Side-chain swaps in a minibinder against ribonuclease P protein

The target was the ribonuclease P protein component from Planctomycetaceae.

Target sequence: MTGSPNDPRRQNSSIKPFGFPSEHRIRSQQDFDAIYAAKQRAGDQNLLLFAIRNDLPQTRLGLSVSKKNGNAIKRARKKRLLREAFRLIRSQLPAGLDLIAIPRADQDGDLKGYQKSLKYLSQKLKRRLEQQSG

Starting minibinder: EKFDEELFFELAYYFGQDEDDEYEVKNFKFNGYDVFIAKDKNEPIIFAFAKREGSKKGFALIAGYKKDDDEDEYEFEEEFFEFED

Co-folded model of the target and the binder:
């Protein structure tokens, strides 16, 4: 009964859920509110990204996907793509940031685009945060 | 008979559910498969996960619905998953 994986989507898009453990997640509203209140944000065509420095060895991710992004299945797809993008490039991001990623509602989004945006915007925000204090 | 639901709750979160959402859950074994179905109580979305018993690989069906006229219509997405350990 184990299916043969001759479906390219099955082999190319496998989701690996334990690659996003709780220590990499922003879960409390208090943490989200603190990040928003710092008003350190940057955006491109795919994402708006907020950041603050944290005191942890790893960077953490929270998501905000508004109802403007579409119905429940479309919003779930964007959350899933962002979580997978973060998992795949987490080791390439600056350490010690709390990030909120907000996908642009007028874009369908894709895995590679979200990867590029996370890398670029997080590096930009890290440099900005370093300029403000040490 | 139940199986390790914790792994499937992590799948539901990863597949786009919020951590604080409430779910109506059904799990069962069928034809050598472990099946886990989670219906979100607050949004019109259902996650169905299935894998062969003992396998780390499986598939997911994500069903979203809209009310139109007198009947619900479903949109579906398929994804494949693999547990890492």
């Amino acid at each position: 009964m184990t299916g043969s994986p001759n479906d390219p989507r099955r082999q190319n898009s496998s989701i690996k859920p334990f690659g996003f453990p709780s220590e990499h997640r922003i879960r409390s509203q208090q943490d989200f509110d603190a990040i928003y209140a710092a008003k350190q944000r940057a955006g491109d065509q795919n994402l708006l990204l907020f950041a603050i420095r944290n005191d942890l060895p790893q960077t953490r991710l929270g998501l905000s996907v508004s109802k403007k992004n579409g119905n429940a299945i479309k919003r779930a797809r964007k959350k899933r793509l962002l979580r997978e993008a973060f998992r795949l490039i987490r080791s390439q991001l600056p350490a010690g940031l709390d990030l909120i990623a907000i996908p642009r509602a007028d874009q369908d989004g894709d895995l590679k685009g979200y990867q590029k945006s996370l890398k670029y915007l997080s590096q930009k925000l890290k440099r900005r945060l370093e300029q403000q204090s040490g | 008979e139940k199986f390790d639901e914790e792994l499937f709750f992590e799948l539901a979160y990863y597949f786009g559910q919020d951590e604080d959402d409430e779910y109506e859950v059904k799990n069962f074994k069928f034809n050598g498969y472990d099946v886990f179905i989670a219906k979100d109580k607050n949004e019109p979305i259902i996650f169905a996960f299935a894998k062969r018993e003992g396998s780390k690989k499986g598939f997911a069906l994500i069903a979203g619905y809209k009310k139109d006229d007198d009947e619900d219509e479903y949109e579906f997405e398929e994804e494949f998953f693999e547990f890492e350990d």

All structures and binding outcomes here were predicted by computation, and none was measured in an experiment.

Round 1. Two swaps went in together, p.Glu43Asp and p.Phe83Ile. The binder's loop residue Glu43 had formed a salt bridge with target Arg75, and Phe83, in its fifth strand, had rested on target Pro17. The pair came out ahead of the starting design in the prediction and was carried forward. Asp43 kept the salt bridge and Ile83 still met Pro17. With the partners unchanged, a better fit of the smaller side chains was plausible, but this round could not credit either swap alone.

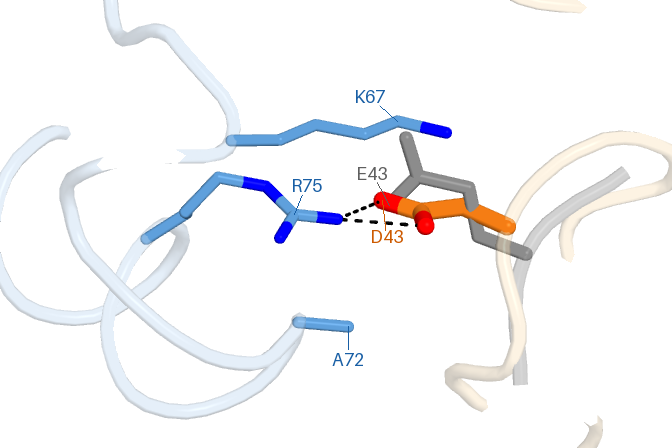
The p.Glu43Asp site with target Lys67, Ala72 and Arg75; in the close-ups the old side chain is gray, the new one orange and the target's residues blue. Only one of the repeated predictions is pictured each time, with dashes for its possible hydrogen bonds; the text goes by what most predictions agree on, which may be fewer bonds.

Round 2. The swap p.Phe15Val replaced a ring in the binder's first helix that had lain against target Ile15 and Arg80. It was computed to be unfavorable and was dropped. Valine made only a backbone hydrogen bond to Arg80. Binder Tyr14 picked up target Lys16 and binder Phe80 reached target Gln11, but these gains apparently could not replace the ring's broad nonpolar contact.

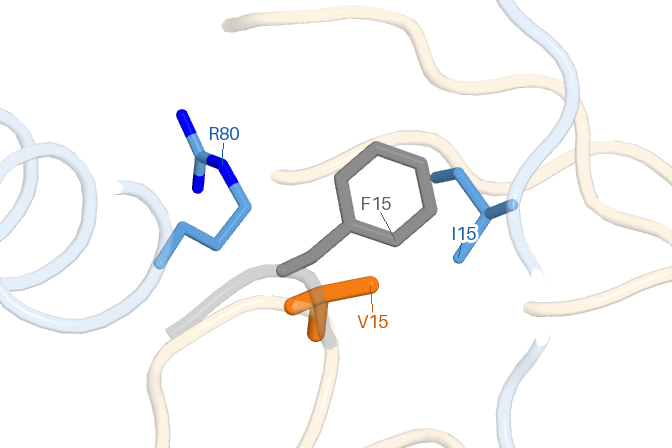
Binder swap p.Phe15Val beside target Ile15 and Arg80.

Round 3. In the same helix, p.Tyr13Asp changed a residue that had nestled against target Phe20, Arg25 and Arg83, hydrogen bonding to Arg83 through both backbone and side chain. The calculation strongly disfavored it, and Tyr13 stayed. The variant could not be placed reliably on the target. An acid might look attractive between arginines, but the site probably needed a ring to cover Phe20 and the arginines' hydrocarbon stems.

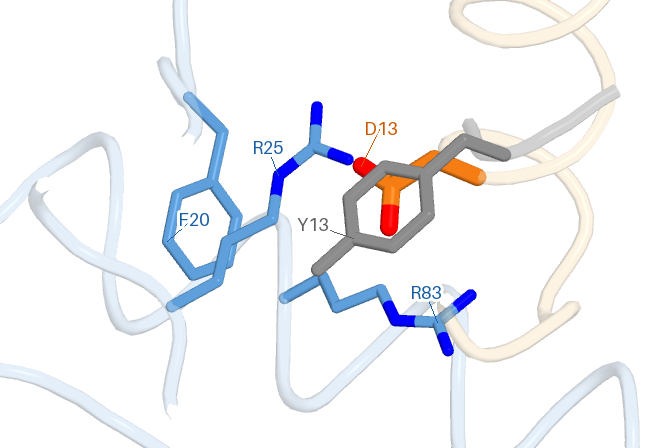
The p.Tyr13Asp variant overlaid on the earlier pose, with target Phe20, Arg25 and Arg83.

Round 4. Next came p.Asp18Asn, at a binder loop residue that had touched target Lys79 and formed a salt bridge with it. The prediction was essentially level with the best design so far, which kept its aspartate. Asn18 hydrogen bonded to the same lysine, suggesting that a neutral polar partner served about as well as a charged one here.

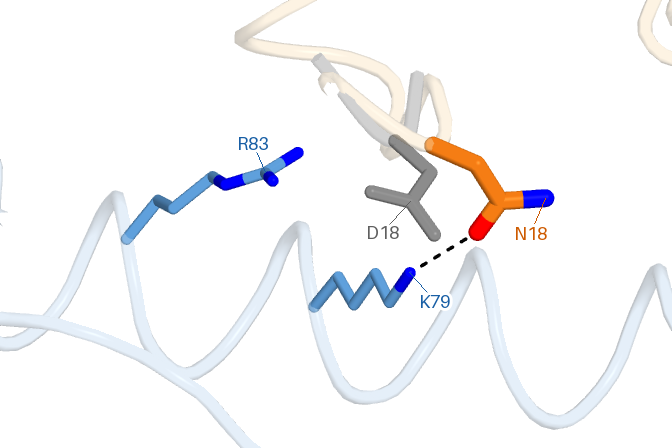
Binder swap p.Asp18Asn near target Lys79 and Arg83.

Round 5. With p.Leu11Ala, the first helix traded a leucine that had leaned on target Ile15 for a methyl group. The variant scored below the best design so far and was set aside. Ala11 contacted target Phe18 instead of Ile15. The leucine's reach was probably needed to fill the hydrophobic space between the helix and that target strand.

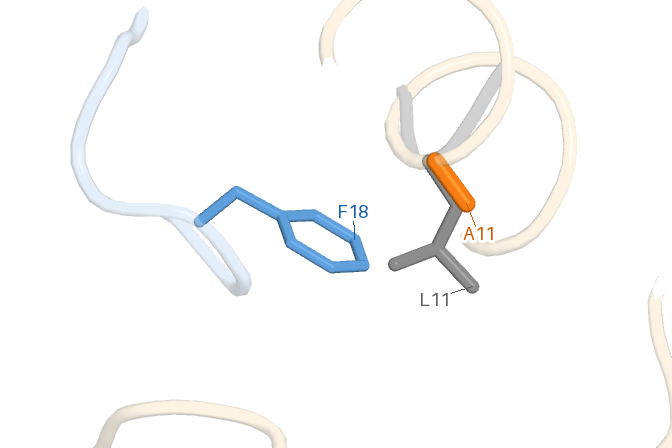
The p.Leu11Ala site and target Phe18, with the old binder overlaid on the new pose.

Round 6. The swap p.Asp20Tyr fell in a binder loop, where the aspartate had only grazed target Arg27. It was computed to be favorable, and the variant became the best design so far. Tyr20 lay against Arg27 and Phe32 and hydrogen bonded to the target backbone at Ile26 and Arg27. Binder Glu19 gave up its salt bridge to Arg27, but the new aromatic contact and hydrogen bonding seemingly more than paid for it.

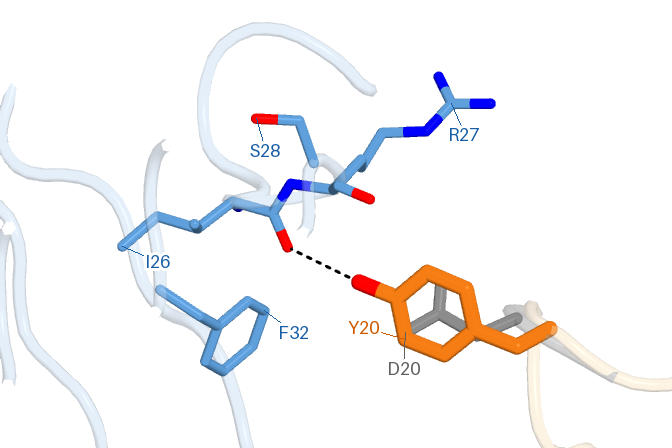
Binder swap p.Asp20Tyr among target Ile26, Arg27, Ser28 and Phe32.

Round 7. Back in the first helix, p.Glu10Val altered a glutamate that had run along target Pro17 and Phe18 and made a salt bridge with Arg25. This was expected to hurt badly and was not kept. No dependable model of the complex emerged. Glutamate likely did two jobs, offering its stem to the nonpolar residues and its charge to the arginine. Valine is short, uncharged and also less suited to a helix.

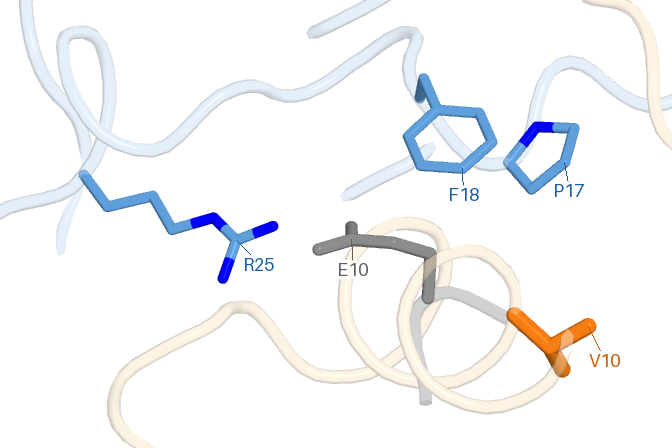
The p.Glu10Val variant overlaid on the earlier pose, with target Pro17, Phe18 and Arg25.

Round 8. The swap p.Phe15Gln revisited the binder ring that sat on target Ile15 and Arg80. It came out far behind in the prediction, so Phe15 remained. The binding arrangement was left uncertain. Taken with round 2, this suggested that the site wanted a large hydrophobic face, which neither a small nonpolar side chain nor a longer polar one supplied.

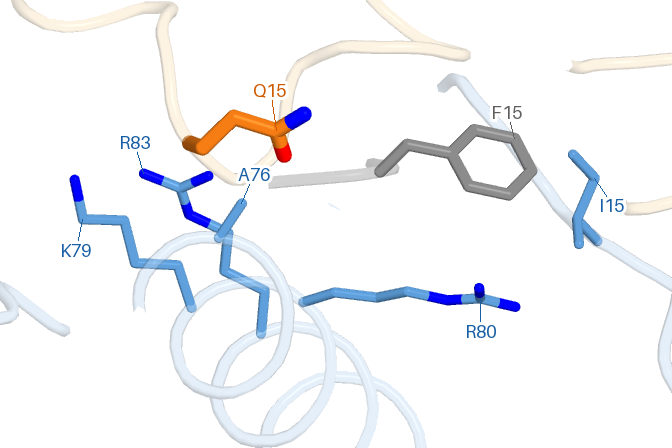
The p.Phe15Gln variant overlaid on the earlier pose, with target Ile15, Ala76, Lys79, Arg80 and Arg83.

Round 9. In the fifth strand, p.Ile83Arg put a long, basic side chain where isoleucine had touched target Pro17. The calculation disfavored it heavily, and it was discarded. The variant found no convincing position on the target. A charged group is a poor match for a proline ring, and extra positive charge may also have been unwelcome on so arginine-rich a protein.

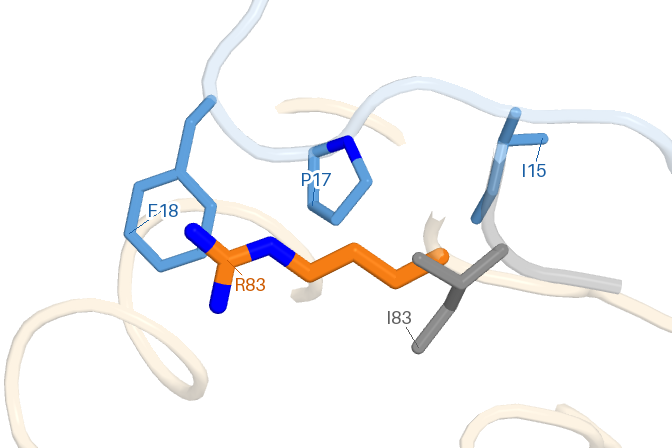
The p.Ile83Arg variant overlaid on the earlier pose, with target Ile15, Pro17 and Phe18.

Round 10. One position earlier, p.Glu82Arg changed a residue whose backbone had paired with that of target Ser13 and Ile15, as neighboring strands do in a sheet. It scored far below the best design so far and went no further. Arg82 kept only the Ile15 pairing. The first helix also shifted: Glu6 left target Phe18, and Leu7 and Glu10 left Pro17. Meanwhile Leu11 reached Phe18, Tyr14 reached Pro17, and Glu10 hydrogen bonded to the backbone of target Gly19. Reversing the charge may have unsettled the docking, although backbone contacts alone did not explain why the side chain mattered.

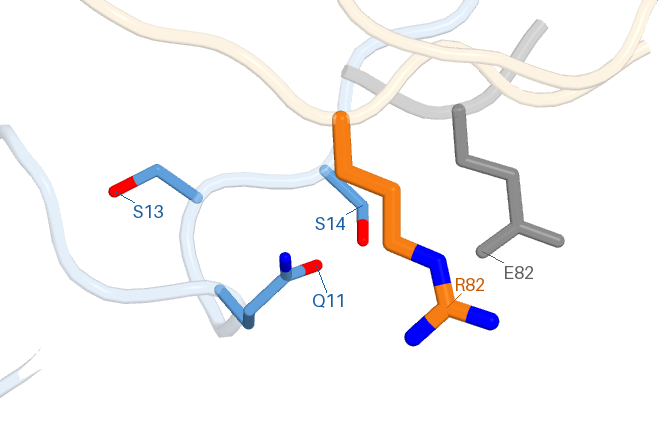
The p.Glu82Arg site with target Gln11, Ser13 and Ser14, the old binder overlaid on the new pose.

Round 11. This round combined p.Pro44Ile and p.Phe81Tyr. The binder's loop proline had touched target Ala72, and Phe81, in the fifth strand, had covered target Ser13 and Ile15. Together they were computed to be very unfavorable, and neither was kept. The model gave no trustworthy placement. Losing proline's rigidity could have loosened the loop, or the added hydroxyl could have fitted poorly near Ile15, but the two effects could not be separated.

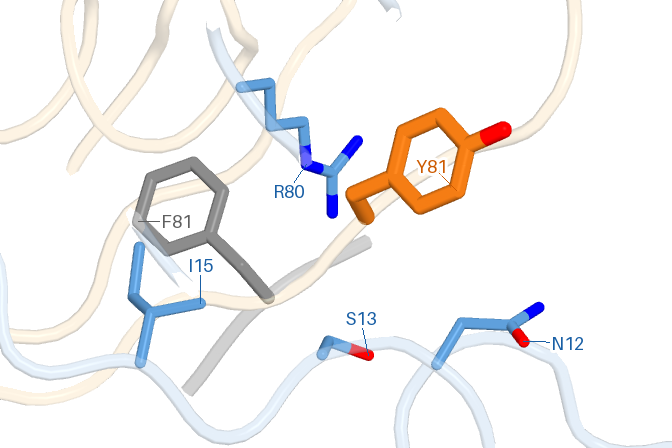
The p.Phe81Tyr site, with the variant overlaid on the earlier pose and target Asn12, Ser13, Ile15 and Arg80 drawn.

Round 12. The swaps p.Glu82Met and p.Glu84Leu made two binder acids hydrophobic. Glu82 had paired with the backbone of target Ser13 and Ile15, while Glu84, just past the strand, had paired with Ile15 and touched Ser14 and Lys16. The variant fell far behind in the prediction and was dropped. The backbone pairing survived, but Leu84 lost Lys16. The first helix rearranged its contacts on Pro17 and Phe18 much as in round 10, and binder Asp18 gained contact with target Lys79. Removing negative charge beside a basic target was a plausible cause, though neither swap could be singled out.

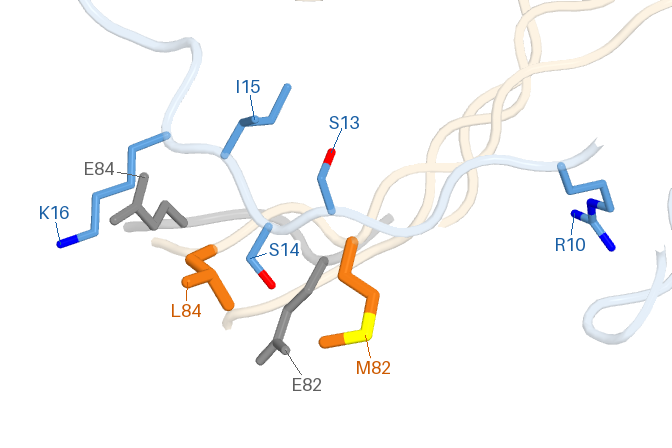
Binder swaps p.Glu82Met and p.Glu84Leu alongside target Arg10, Ser13, Ser14, Ile15 and Lys16.

Round 13. Two conservative swaps followed, p.Ile45Val and p.Asp85Glu. Ile45, in the binder's third strand, had contacted target Ala72 and Ile73, and the terminal Asp85 had just brushed target Lys16. The combination was expected to hurt and was not adopted. Val45 reached only Ala72, Glu85 remained marginal, and binder Glu19 regained its salt bridge to target Arg27. The lost hydrophobic contact with Ile73 was a reasonable suspect, but the valine was never tested alone.

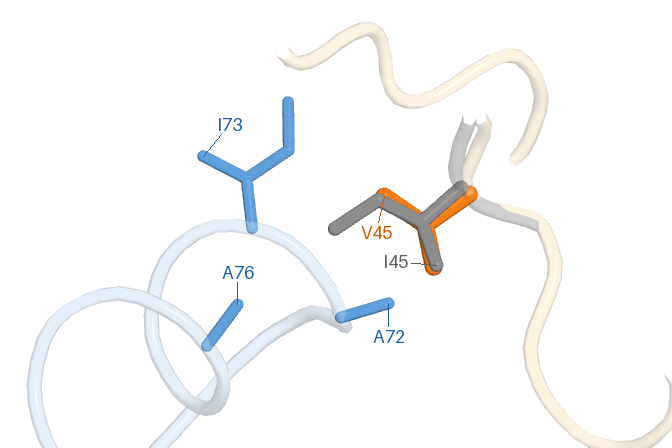
Binder swap p.Ile45Val facing target Ala72, Ile73 and Ala76.

Round 14. The swap p.Tyr14Ser acted on a first-helix ring that had spanned target Ile15, Arg80 and Glu84. It was strongly disfavored by the calculation, and Tyr14 stayed. Serine only skimmed Ile15, Lys16, Pro17 and Arg80, and binder Tyr20 lost its hydrogen bond to target Ile26 and its contact with Arg27. New salt bridges, from binder Asp18 to target Arg83 and binder Glu77 to target Arg80, apparently could not make up for the missing bulk.

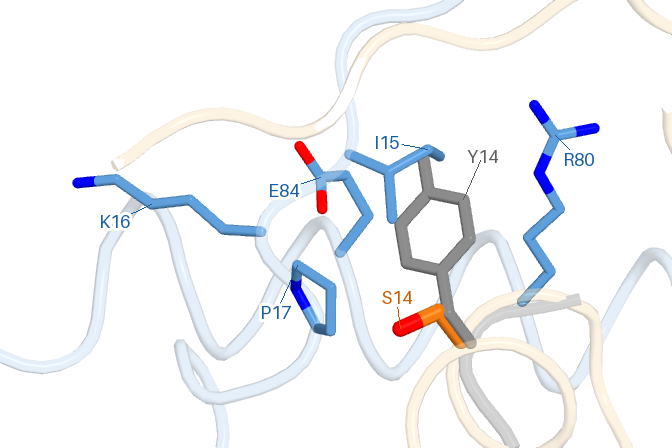
Binder swap p.Tyr14Ser with target Ile15, Lys16, Pro17, Arg80 and Glu84.

Round 15. In the fifth strand, p.Phe81Ala was paired with p.Ile83Met. Phe81 had lain over target Ser13 and Ile15, and Ile83 against Pro17. The result scored well below the best design so far, a large drop, and both swaps were abandoned. The complex could not be modelled with any certainty. Alanine removed a broad hydrophobic surface, and methionine is more flexible than isoleucine, so either or both could have been responsible.

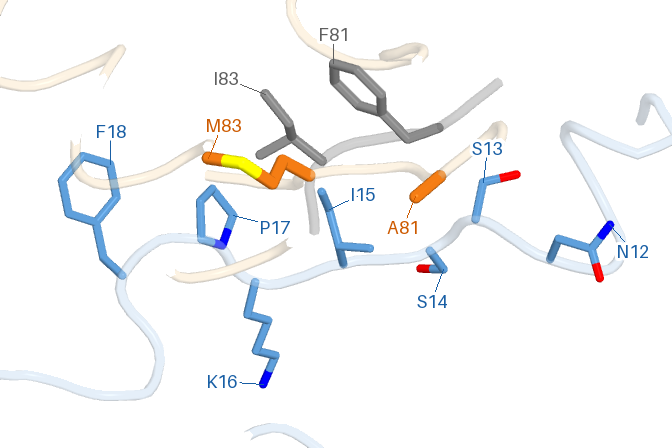
The p.Phe81Ala and p.Ile83Met variant overlaid on the earlier pose, with target Asn12, Ser13, Ser14, Ile15, Lys16, Pro17 and Phe18.

Round 16. With p.Tyr14Gly, the binder position facing target Ile15, Arg80 and Glu84 was left without a side chain. This was computed to be highly unfavorable and was not retained. No reliable docked structure resulted. As with serine, the missing ring was the likely problem, and glycine may have weakened the helix as well.

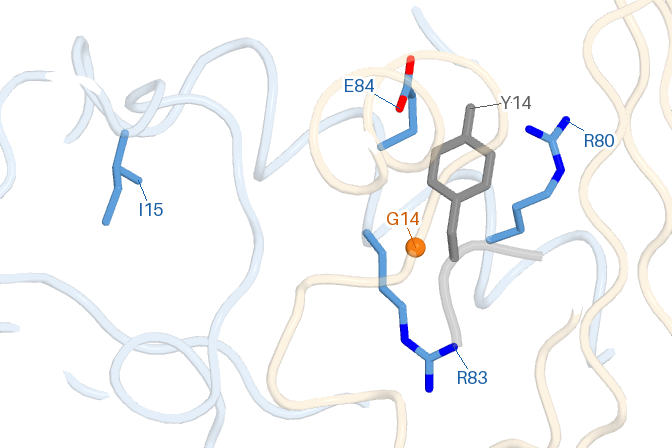
The p.Tyr14Gly variant overlaid on the earlier pose, with target Ile15, Arg80, Arg83 and Glu84.

Round 17. The swap p.Tyr13Phe removed the hydroxyl from the binder ring that met target Phe20, Arg25 and Arg83 and hydrogen bonded to Arg83. It came out ahead in the prediction and became the best design so far. Phe13 kept the same neighbors and the backbone hydrogen bond to Arg83, losing only the side-chain one. Read with round 3, this pointed to the ring as the useful part. The hydroxyl may have cost more to shield from water than its bond returned.

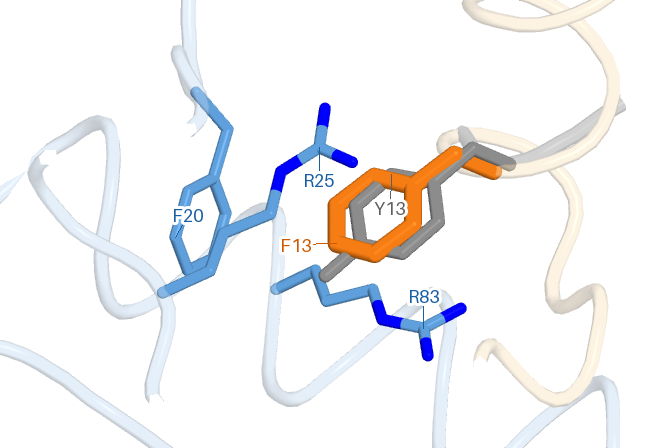
Binder swap p.Tyr13Phe among target Phe20, Arg25 and Arg83.

Round 18. In the fifth strand, p.Glu77Asp shortened an acid that had leaned against target Ile73. The prediction put it far behind, and Glu77 was kept. Asp77 still touched Ile73 and even added a salt bridge to target Arg80, while binder Asp18 and Glu19 gained contacts with target Arg83 and Arg27, respectively. However, binder Glu6 lost target Phe18, Tyr14 lost Arg80, and Tyr20 lost its bond to the Ile26 backbone. The shorter side chain may have nudged the binder out of position, but its own contacts did not account for so large a drop.

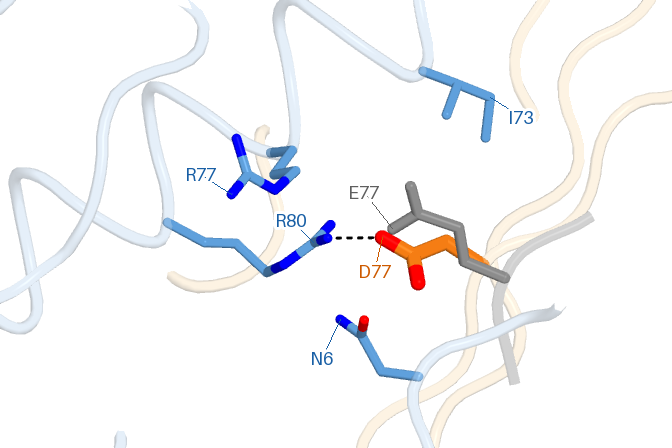
Binder swap p.Glu77Asp with target Asn6, Ile73, Arg77 and Arg80.

Round 19. The swap p.Ile83Phe restored the binder's original residue where isoleucine had been resting on target Pro17. It was expected to hurt considerably, and Ile83 stayed. The ring touched both Ile15 and Pro17, but binder Glu10 lost its contact with Pro17, perhaps through crowding. This isolated one swap from round 1 and supported isoleucine at position 83, at least in this later background. The contribution of Asp43 remained unknown.

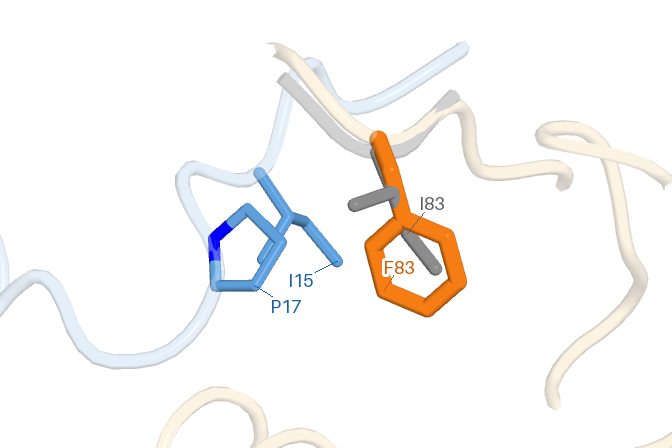
Binder swap p.Ile83Phe next to target Ile15 and Pro17.

The best design overall was the one from round 17, carrying p.Tyr13Phe, p.Asp20Tyr, p.Glu43Asp and p.Phe83Ile. It scored far above the starting design in the prediction, and its interface was modelled with confidence.

Final sequence: EKFDEELFFELAFYFGQDEYDEYEVKNFKFNGYDVFIAKDKNDPIIFAFAKREGSKKGFALIAGYKKDDDEDEYEFEEEFFEIED

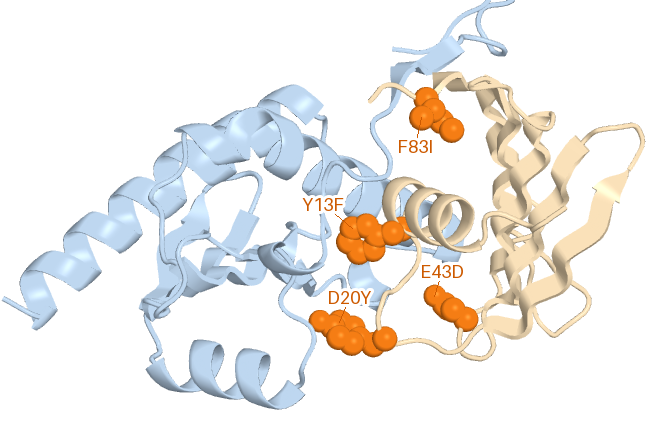
The whole final complex, with the target in pale blue, the binder in pale orange and the side chains that differ from the start as orange spheres.

Against this target, the predictions favored large nonpolar side chains on the binder's first helix: Leu11, Tyr14 and Phe15 around target Ile15, with the two rings also meeting Arg80, and Phe13 against target Phe20, Arg25 and Arg83. They also favored binder Glu10 reaching past Pro17 and Phe18 to Arg25, and a tyrosine at loop position 20 to engage target Ile26, Arg27 and Phe32.

On the other side of target Ile15, the preferred designs paired the binder's fifth strand with the target backbone, keeping glutamates at positions 77 and 82 and a compact, branched Ile83 on Pro17. Binder Pro44, Ile45, Phe81 and Glu84 also seemed worth keeping, though each was changed only alongside another swap. Position 18 accepted either aspartate or asparagine.

The calculations argued against shrinking the helix's hydrophobic side chains, replacing its rings with polar residues, putting arginine at position 82 or 83, or enlarging Ile83 to a ring. Although the target is rich in basic residues, extra salt bridges did not by themselves bring better predicted binding, and the favored designs were those that kept the close nonpolar fit.